Editing a minibinder against HupH

The surface this binder covers is mostly one helical face of hydrogenase expression protein HupH, from Alteromonadaceae. It runs from a methionine and a proline, past two histidines, to a polar, charged stretch. The binder has 63 residues and meets this face with its first and third helices. Every structure and binding effect here is computed rather than measured.

Target sequence: MTEELIFMTSNAEKTGNVMPLLHQIRHALSQLIERQEQTTIDLRRLPLSASEEAQLEAFLGHGEVKADIQALGDTVLIESRYAGVWLEIHYNEDVEIMGKYVHICTCPPIIKSQPEDMVLSLSNIVSDIHSLSHQSSDETAKED

Starting binder: SQAKVEESWGLADRMLKGRLTVAEGRRMRALLEEISADPAFSPQNRQVGSLDLKDVEEWLAAQ

A model of the two together, with the target as the first chain:
């Protein structure tokens, strides 16, 4: 019954919640592959010590994708070394963590453009193109 | 108690790798039924147990 994961945690003797969480992630990844089921785990709702949280993040590591989403506070999205497993961290303006999630999905929904925003963007880009064309046309007419 | 949880994780690994026998699947189901129902197990262990129980039940039905 010895697995690499058990070996990794044997050196952190107070890992009571890390191993079940890793197996929850394992199960969720299996369901993503087999059934396209997406899972979100709210880490701040779990009884994790700071040491346990660090162990989890060290296990997840860093993969190929990182996104920074700048709004009223920053959100960082990090693909772990396990494809389909993502870490999402929300900060307030004082750089305090307000949310921390593990997503098991192909593409975290936070990076998707919303339909309402895209409709507004179309209106804005049309208007801005018109203004640019008008500005260019006016400059040419003034040369005359 | 912890030994049962660890055995269940090992059986889940065998199932994912396609190496689980029907006899092992029946053992896995019985073990996970116990883990998921008994409050002596931590809430986190019971949760993983119930998730894996659903999987092994479906696996067994397909055999």
């Amino acid at each position: 019954m010895t697995e690499e994961l058990i070996f990794m945690t044997s050196n952190a003797e107070k890992t009571g919640n890390v191993m079940p969480l890793l197996h929850q992630i394992r199960h969720a990844l299996s369901q993503l592959i087999e059934r396209q089921e997406q899972t979100t785990i709210d880490l701040r709702r779990l009884p994790l010590s700071a040491s346990e949280e660090a162990q989890l993040e060290a296990f997840l590591g860093h993969g190929e994708v990182k996104a920074d989403i700048q709004a009223l506070g920053d959100t960082v999205l990090i693909e772990s070394r396990y494809a389909g497993v993502w870490l999402e961290i929300h900060y307030n303006e004082d750089v305090e963590i307000m949310g921390k999630y593990v997503h098991i999905c192909t593409c975290p929904p936070i990076i998707k453009s919303q339909p309402e925003d895209m409709v507004l963007s179309l209106s804005n880009i049309v208007s801005d193109i018109h203004s640019l064309s008008h500005q260019s046309s006016d400059e040419t007419a003034k040369e005359d | 108690s912890q030994a049962k949880v660890e055995e269940s994780w090992g059986l889940a690994d065998r199932m994912l790798k396609g190496r689980l026998t029907v006899a092992e699947g029946r053992r896995m189901r019985a073990l996970l039924e116990e883990i998921s129902a008994d409050p002596a197990f931590s809430p986190q262990n019971r949760q993983v147990g119930s998730l894996d129980l659903k999987d092994v039940e479906e696996w067994l039905a397909a055999q």

Each round edits the parent, the best design so far, and is compared with it. Edits are always to the binder.

Round 1. What is the predicted effect of A12→Y/M28→L/Q47→H on binding? A12 in helix 1 grazes target R26, M28 in helix 2 has no steady target contact, and Q47 in helix 3 brushes target Q24.

Result: Negative, and the parent stays. The variant has no reliable placement on the target. Tyrosine may crowd the interface, but the loss cannot be assigned to any one edit.

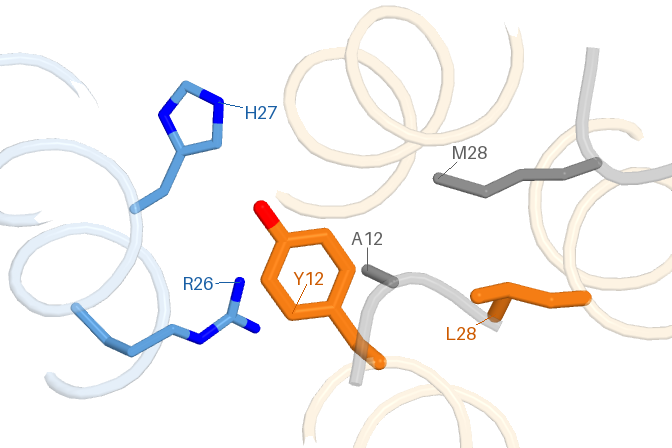
A12→Y and M28→L with target R26 and H27; in close-ups, old side chains are gray, new ones orange and target residues blue. In every panel, a dashed line is a polar contact in that particular model; the discussion ignores those that don't recur across predictions.

Round 2. Is it true that E6→A would leave binding unaffected? E6, in helix 1, makes no lasting contact with the target.

Result: No, predicted binding drops sharply, and the edit is discarded. The binding arrangement becomes uncertain. Since E6 has no steady contact to lose, the contacts do not explain this.

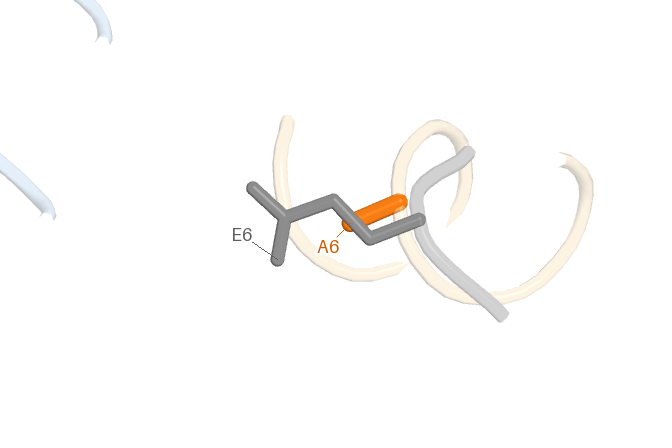
E6→A, with no target residue near enough to draw.

Round 3. Is the binder improved by W9→M? W9, in helix 1, rests against target M19 and H23.

Result: It appears not; predicted binding is far worse, so W9 stays. No dependable complex emerges. Methionine is hydrophobic too, but its thin, flexible chain probably cannot replace the broad ring that covers both target residues.

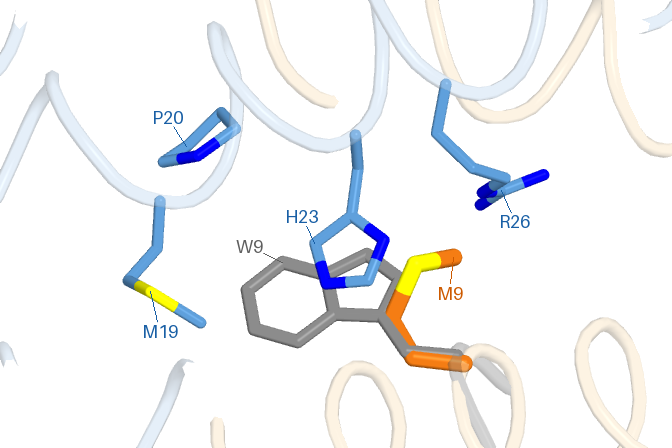
W9→M laid onto the parent's pose, with target M19, P20, H23 and R26.

Round 4. Does V48→L push the affinity up or down? V48, in helix 3, nestles among target P20, H23 and Q24.

Result: Down, by prediction, and valine is retained. The variant's position on the target is unclear. Leucine reaches farther than valine, and the space may only fit a compact side chain.

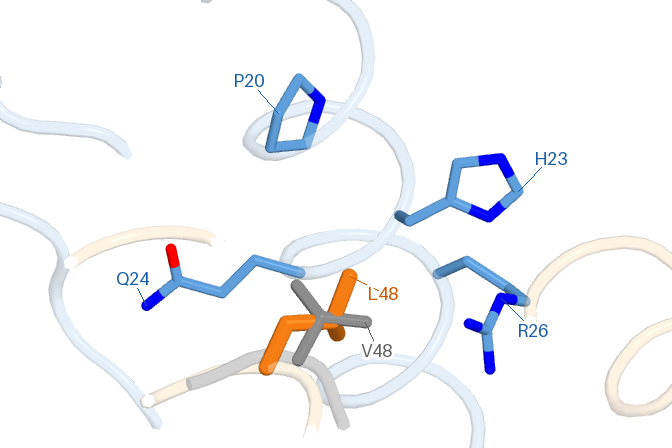
V48→L with target P20, H23, Q24 and R26.

Round 5. Statement: E7→L would impair recognition of the target. True? E7, in helix 1, has no steady partner on the target.

Result: True, recognition is predicted to be badly impaired, and the edit is dropped. No trustworthy placement is found, and the contacts offer no reason. Like E6→A, this edit removes a negative charge, so charge near the start of the helix might matter indirectly.

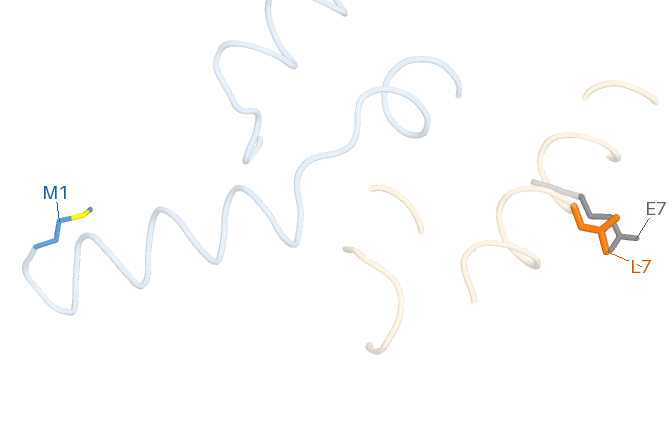
E7→L with target M1.

Round 6. Would you keep the W9→T/G10→N/L51→Y variant or drop it? W9 lies against target M19 and H23, while its neighbour G10 has no stable contact. L51, in helix 3, leans on target H27 and shares a backbone hydrogen bond with it.

Result: Drop it; predicted binding suffers heavily. The complex is left undefined. Losing the tryptophan ring could be enough, given round 3, but these three edits are not separated.

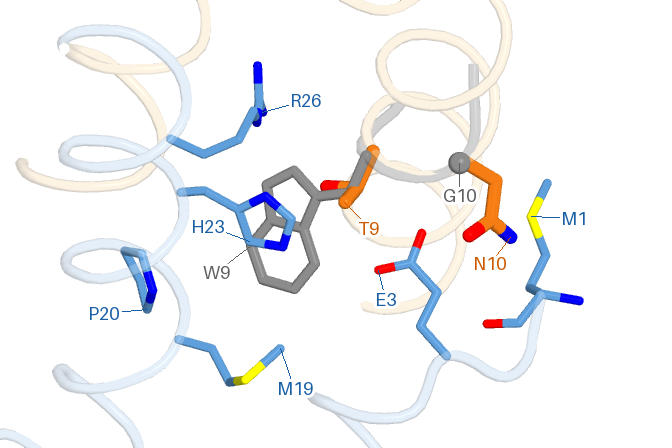
W9→T and G10→N laid onto the parent's pose, with target residues including M19, P20, H23 and R26.

Round 7. What does Q47→N do to predicted binding? Q47 makes only glancing contact with target Q24.

Result: Positive, and this variant becomes the parent. N47 still only brushes Q24, so the contacts do not account for the gain. Asparagine keeps the amide on a chain one carbon shorter, which may sit more easily at the edge of the interface.

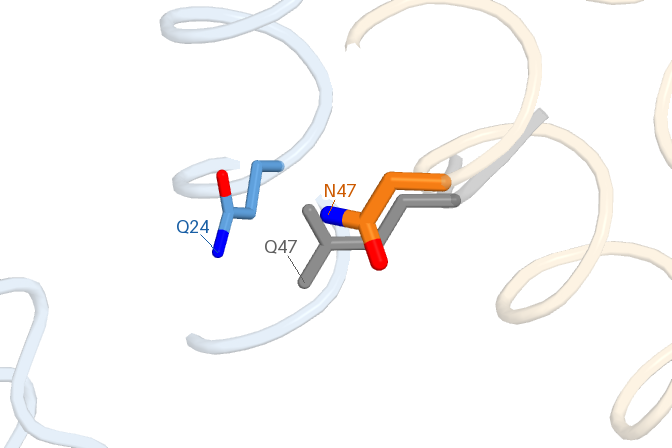
Q47→N with target Q24.

Round 8. Would V48→K leave binding unaffected? The valine sits against target P20, H23 and Q24.

Result: No, computed binding falls steeply, and the parent stands. The variant finds no convincing position. Both longer replacements lose to valine, which suggests a tight space, and lysine also brings a charge that would be costly to bury.

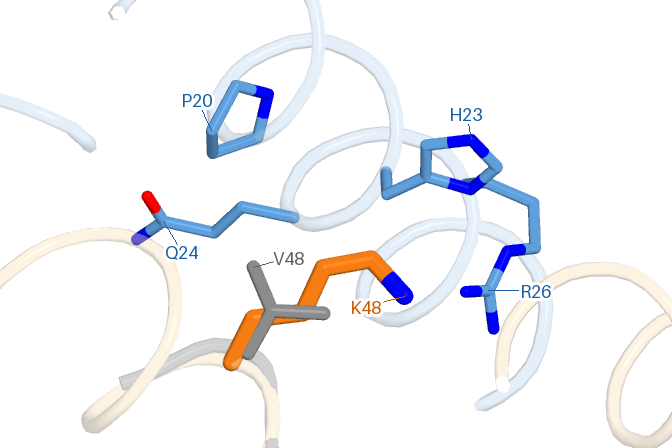
V48→K laid onto the parent's pose, with target P20, H23, Q24 and R26.

Round 9. Does L51→F improve the binder? L51 has both close contact and a backbone hydrogen bond with target H27.

Result: It appears not; modelled binding worsens greatly, and the edit is set aside. No reliable arrangement remains. An aromatic ring can stack with histidine, but here it may be too bulky or rigid for the space leucine fills.

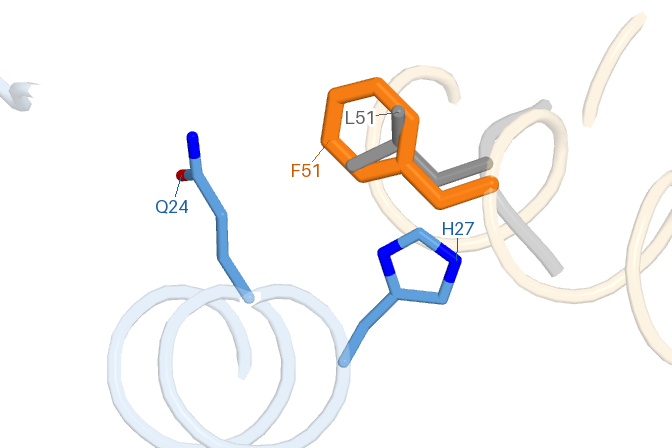
L51→F with target Q24 and H27.

Round 10. What is your view: does L51→T move affinity up or down? This is the same leucine that lies against target H27.

Result: Far down, in the prediction, so leucine stays. The placement is again uncertain. Threonine is shorter, more polar and less comfortable in a helix, so it probably covers H27 poorly.

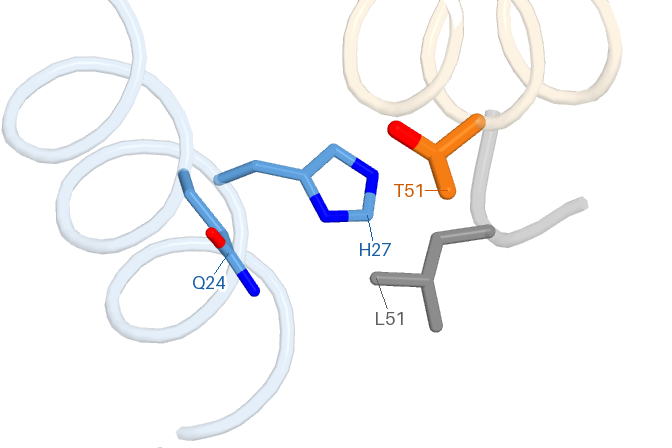
L51→T with target Q24 and H27.

Round 11. Statement: L51→D would impair recognition. True? Aspartate would replace the hydrophobic side chain beside target H27.

Result: True, predicted recognition is impaired, though less than with phenylalanine or threonine, and the parent is unchanged. This complex is also poorly defined. Any of these residues can offer a backbone hydrogen bond, so the preference for leucine likely reflects its shape and nonpolar surface.

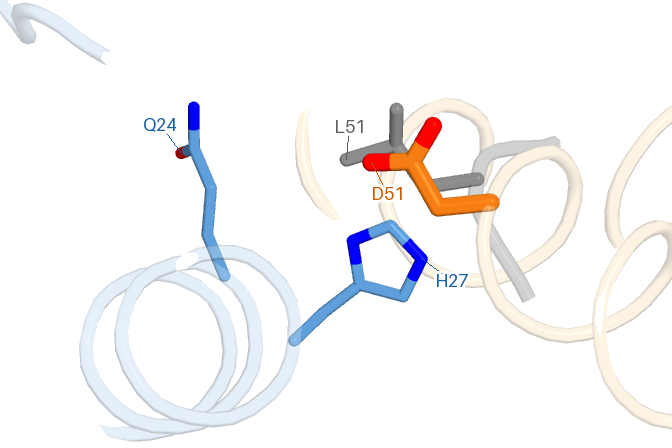
L51→D with target Q24 and H27.

Round 12. Keep D13→L or drop it? D13, one helical turn from W9, has no consistent contact with the target.

Result: Keep it; predicted binding improves, and the new parent carries N47 and L13. The leucine settles against target H23 and R26. It probably extends the hydrophobic patch begun by W9, since a histidine ring and the carbon stem of arginine both offer surface to a nonpolar side chain.

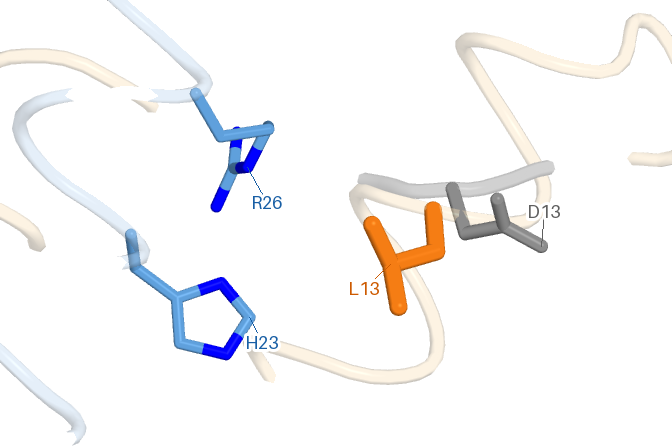
D13→L with target H23 and R26.

Round 13. What is the expected effect of D55→F on binding? D55, in helix 3, forms hydrogen bonds with target H27 and Q31.

Result: Neutral, so the parent keeps D55. Phenylalanine gives up both hydrogen bonds and lies against H27 instead. The new ring contact seems roughly to repay the lost polar ones.

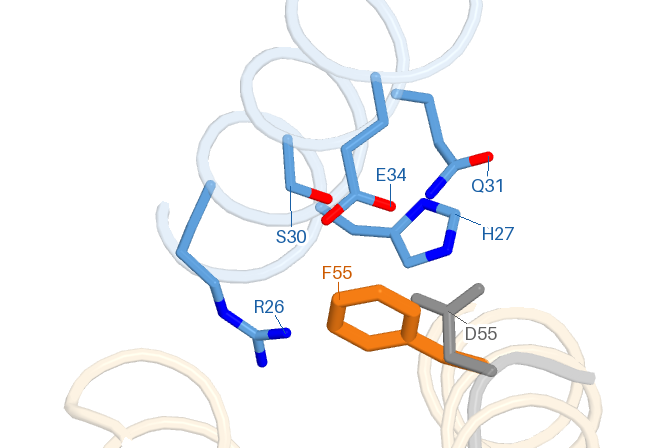
D55→F with target R26, H27, S30, Q31 and E34.

Round 14. Is it true that S36→A would leave binding unaffected? S36, in helix 2, has no steady contact with the target.

Result: Yes, predicted binding is essentially unaffected, and the edit is not carried forward. A36 makes no steady contact either. This small change away from the interface presumably leaves the binding face as it was.

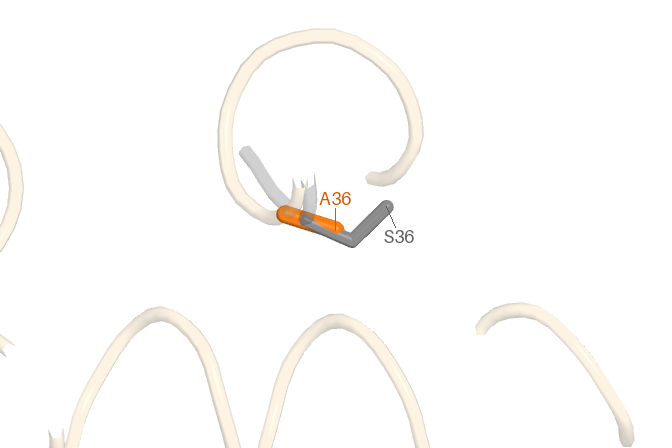
S36→A, with no target residue within drawing range.

Round 15. Is the binder improved by E58→I? E58, near the end of helix 3, forms a salt bridge with target R35.

Result: It appears not; computed binding hardly changes, and E58 stays. Isoleucine only skims R35. The lost bridge lies at one end of the interface, where exposure to water may make it worth little.

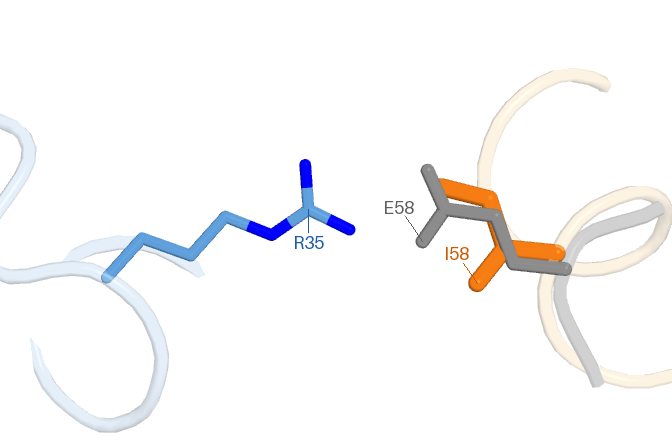
E58→I with target R35.

Round 16. Up or down: where does D52→Q take the affinity? D52, in helix 3, forms a salt bridge with target R26.

Result: Down by a large margin, as predicted here, and the edit is rejected. The variant cannot be placed with any certainty. Glutamine is longer and uncharged, so it likely cannot stand in for this ion pair, which is more central than the one to R35.

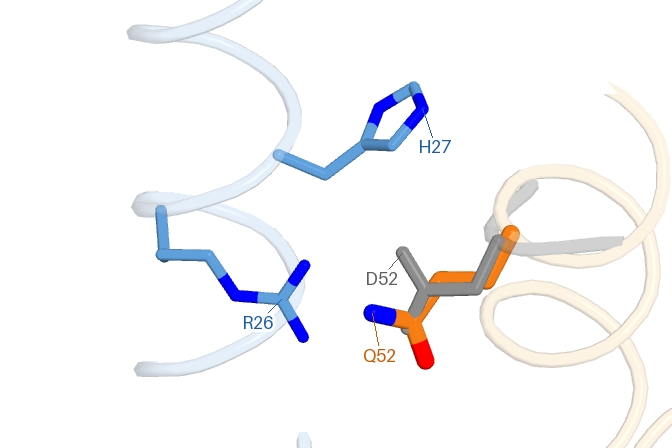
D52→Q laid onto the parent's pose, with target R26 and H27.

Round 17. Statement: N47→W would impair recognition of the target. True? N47 is only lightly in touch with target Q24.

Result: True, predicted recognition weakens, and N47 remains. Tryptophan also just grazes Q24, so its bulk gains no real contact. The cause is unclear, though asparagine's lead over both glutamine and tryptophan suggests that a small polar residue suits this spot.

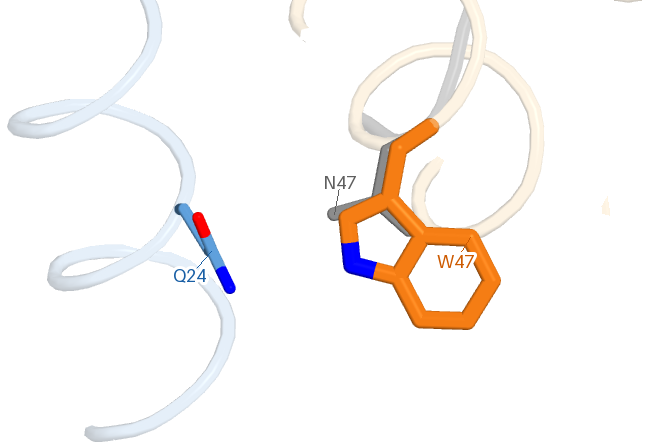
N47→W with target Q24.

Round 18. Would you keep or drop L16→V/Q44→L/D55→F? L16 in helix 1 rests on target R26, Q44 in helix 3 meets target P20 and P47, and D55 hydrogen-bonds to target H27 and Q31.

Result: Keep it; predicted binding improves, and all three edits are carried forward. V16 only brushes target R26 and S30, L44 lies against N17 and P20, and F55 covers H27 and S30. Binder L13 loses its contact with R26. Leucine is a plausible partner for the nonpolar proline ring, but no edit can take sole credit. D55→F alone is neutral in round 13, so the gain seems to need at least one of the others.

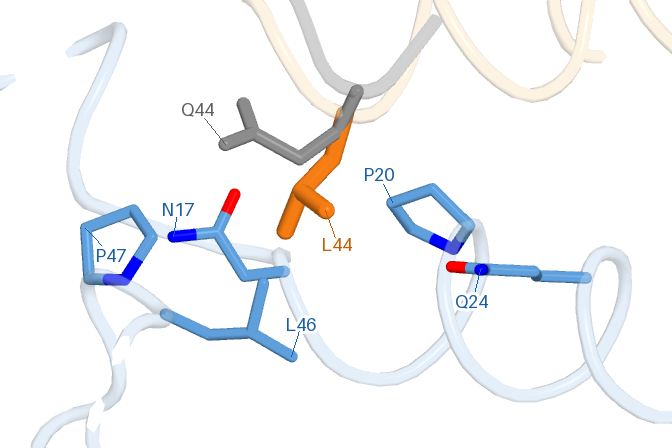
Q44→L with target N17, P20, Q24, L46 and P47.

This variant is the best design overall, and it differs from the start by D13→L/L16→V/Q44→L/Q47→N/D55→F. Its predicted binding is far better than that of the starting binder, and its interface is modelled with confidence.

Final binder: SQAKVEESWGLALRMVKGRLTVAEGRRMRALLEEISADPAFSPLNRNVGSLDLKFVEEWLAAQ

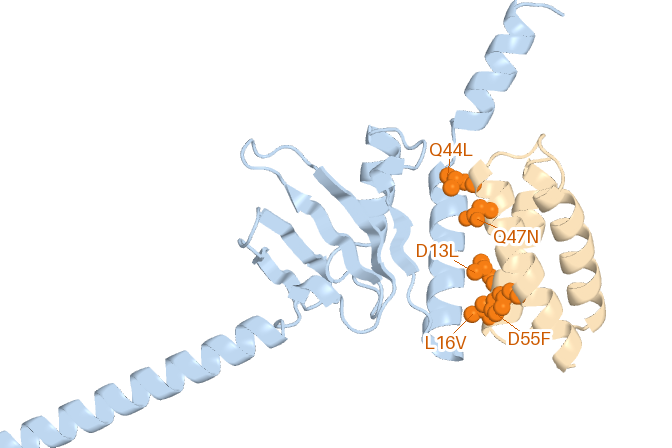
The whole final complex, with the target pale blue, the binder pale orange and the side chains that differ from the start as orange spheres.

For this target, the predictions favor nonpolar cover along the helical face, together with one central ion pair. On the binder, that means a broad aromatic at 9 over target M19, P20 and H23, leucine at 13 against H23, compact valine at 48 by P20 and Q24, leucine at 51 against H27, and aspartate at 52 paired with R26. A small amide suits position 47. L44, against target N17 and P20, is favored as part of a set with V16 and F55. There is more freedom at 55, which takes aspartate or phenylalanine, and at 58, where the bridge to target R35 appears dispensable.

The predictions argue against losing the ring at 9, lengthening the side chain at 48, putting aromatic or short polar residues at 51, adding bulk at 47 or removing the charge at 52. They also favor keeping binder E6 and E7, even though neither makes steady contact with the target.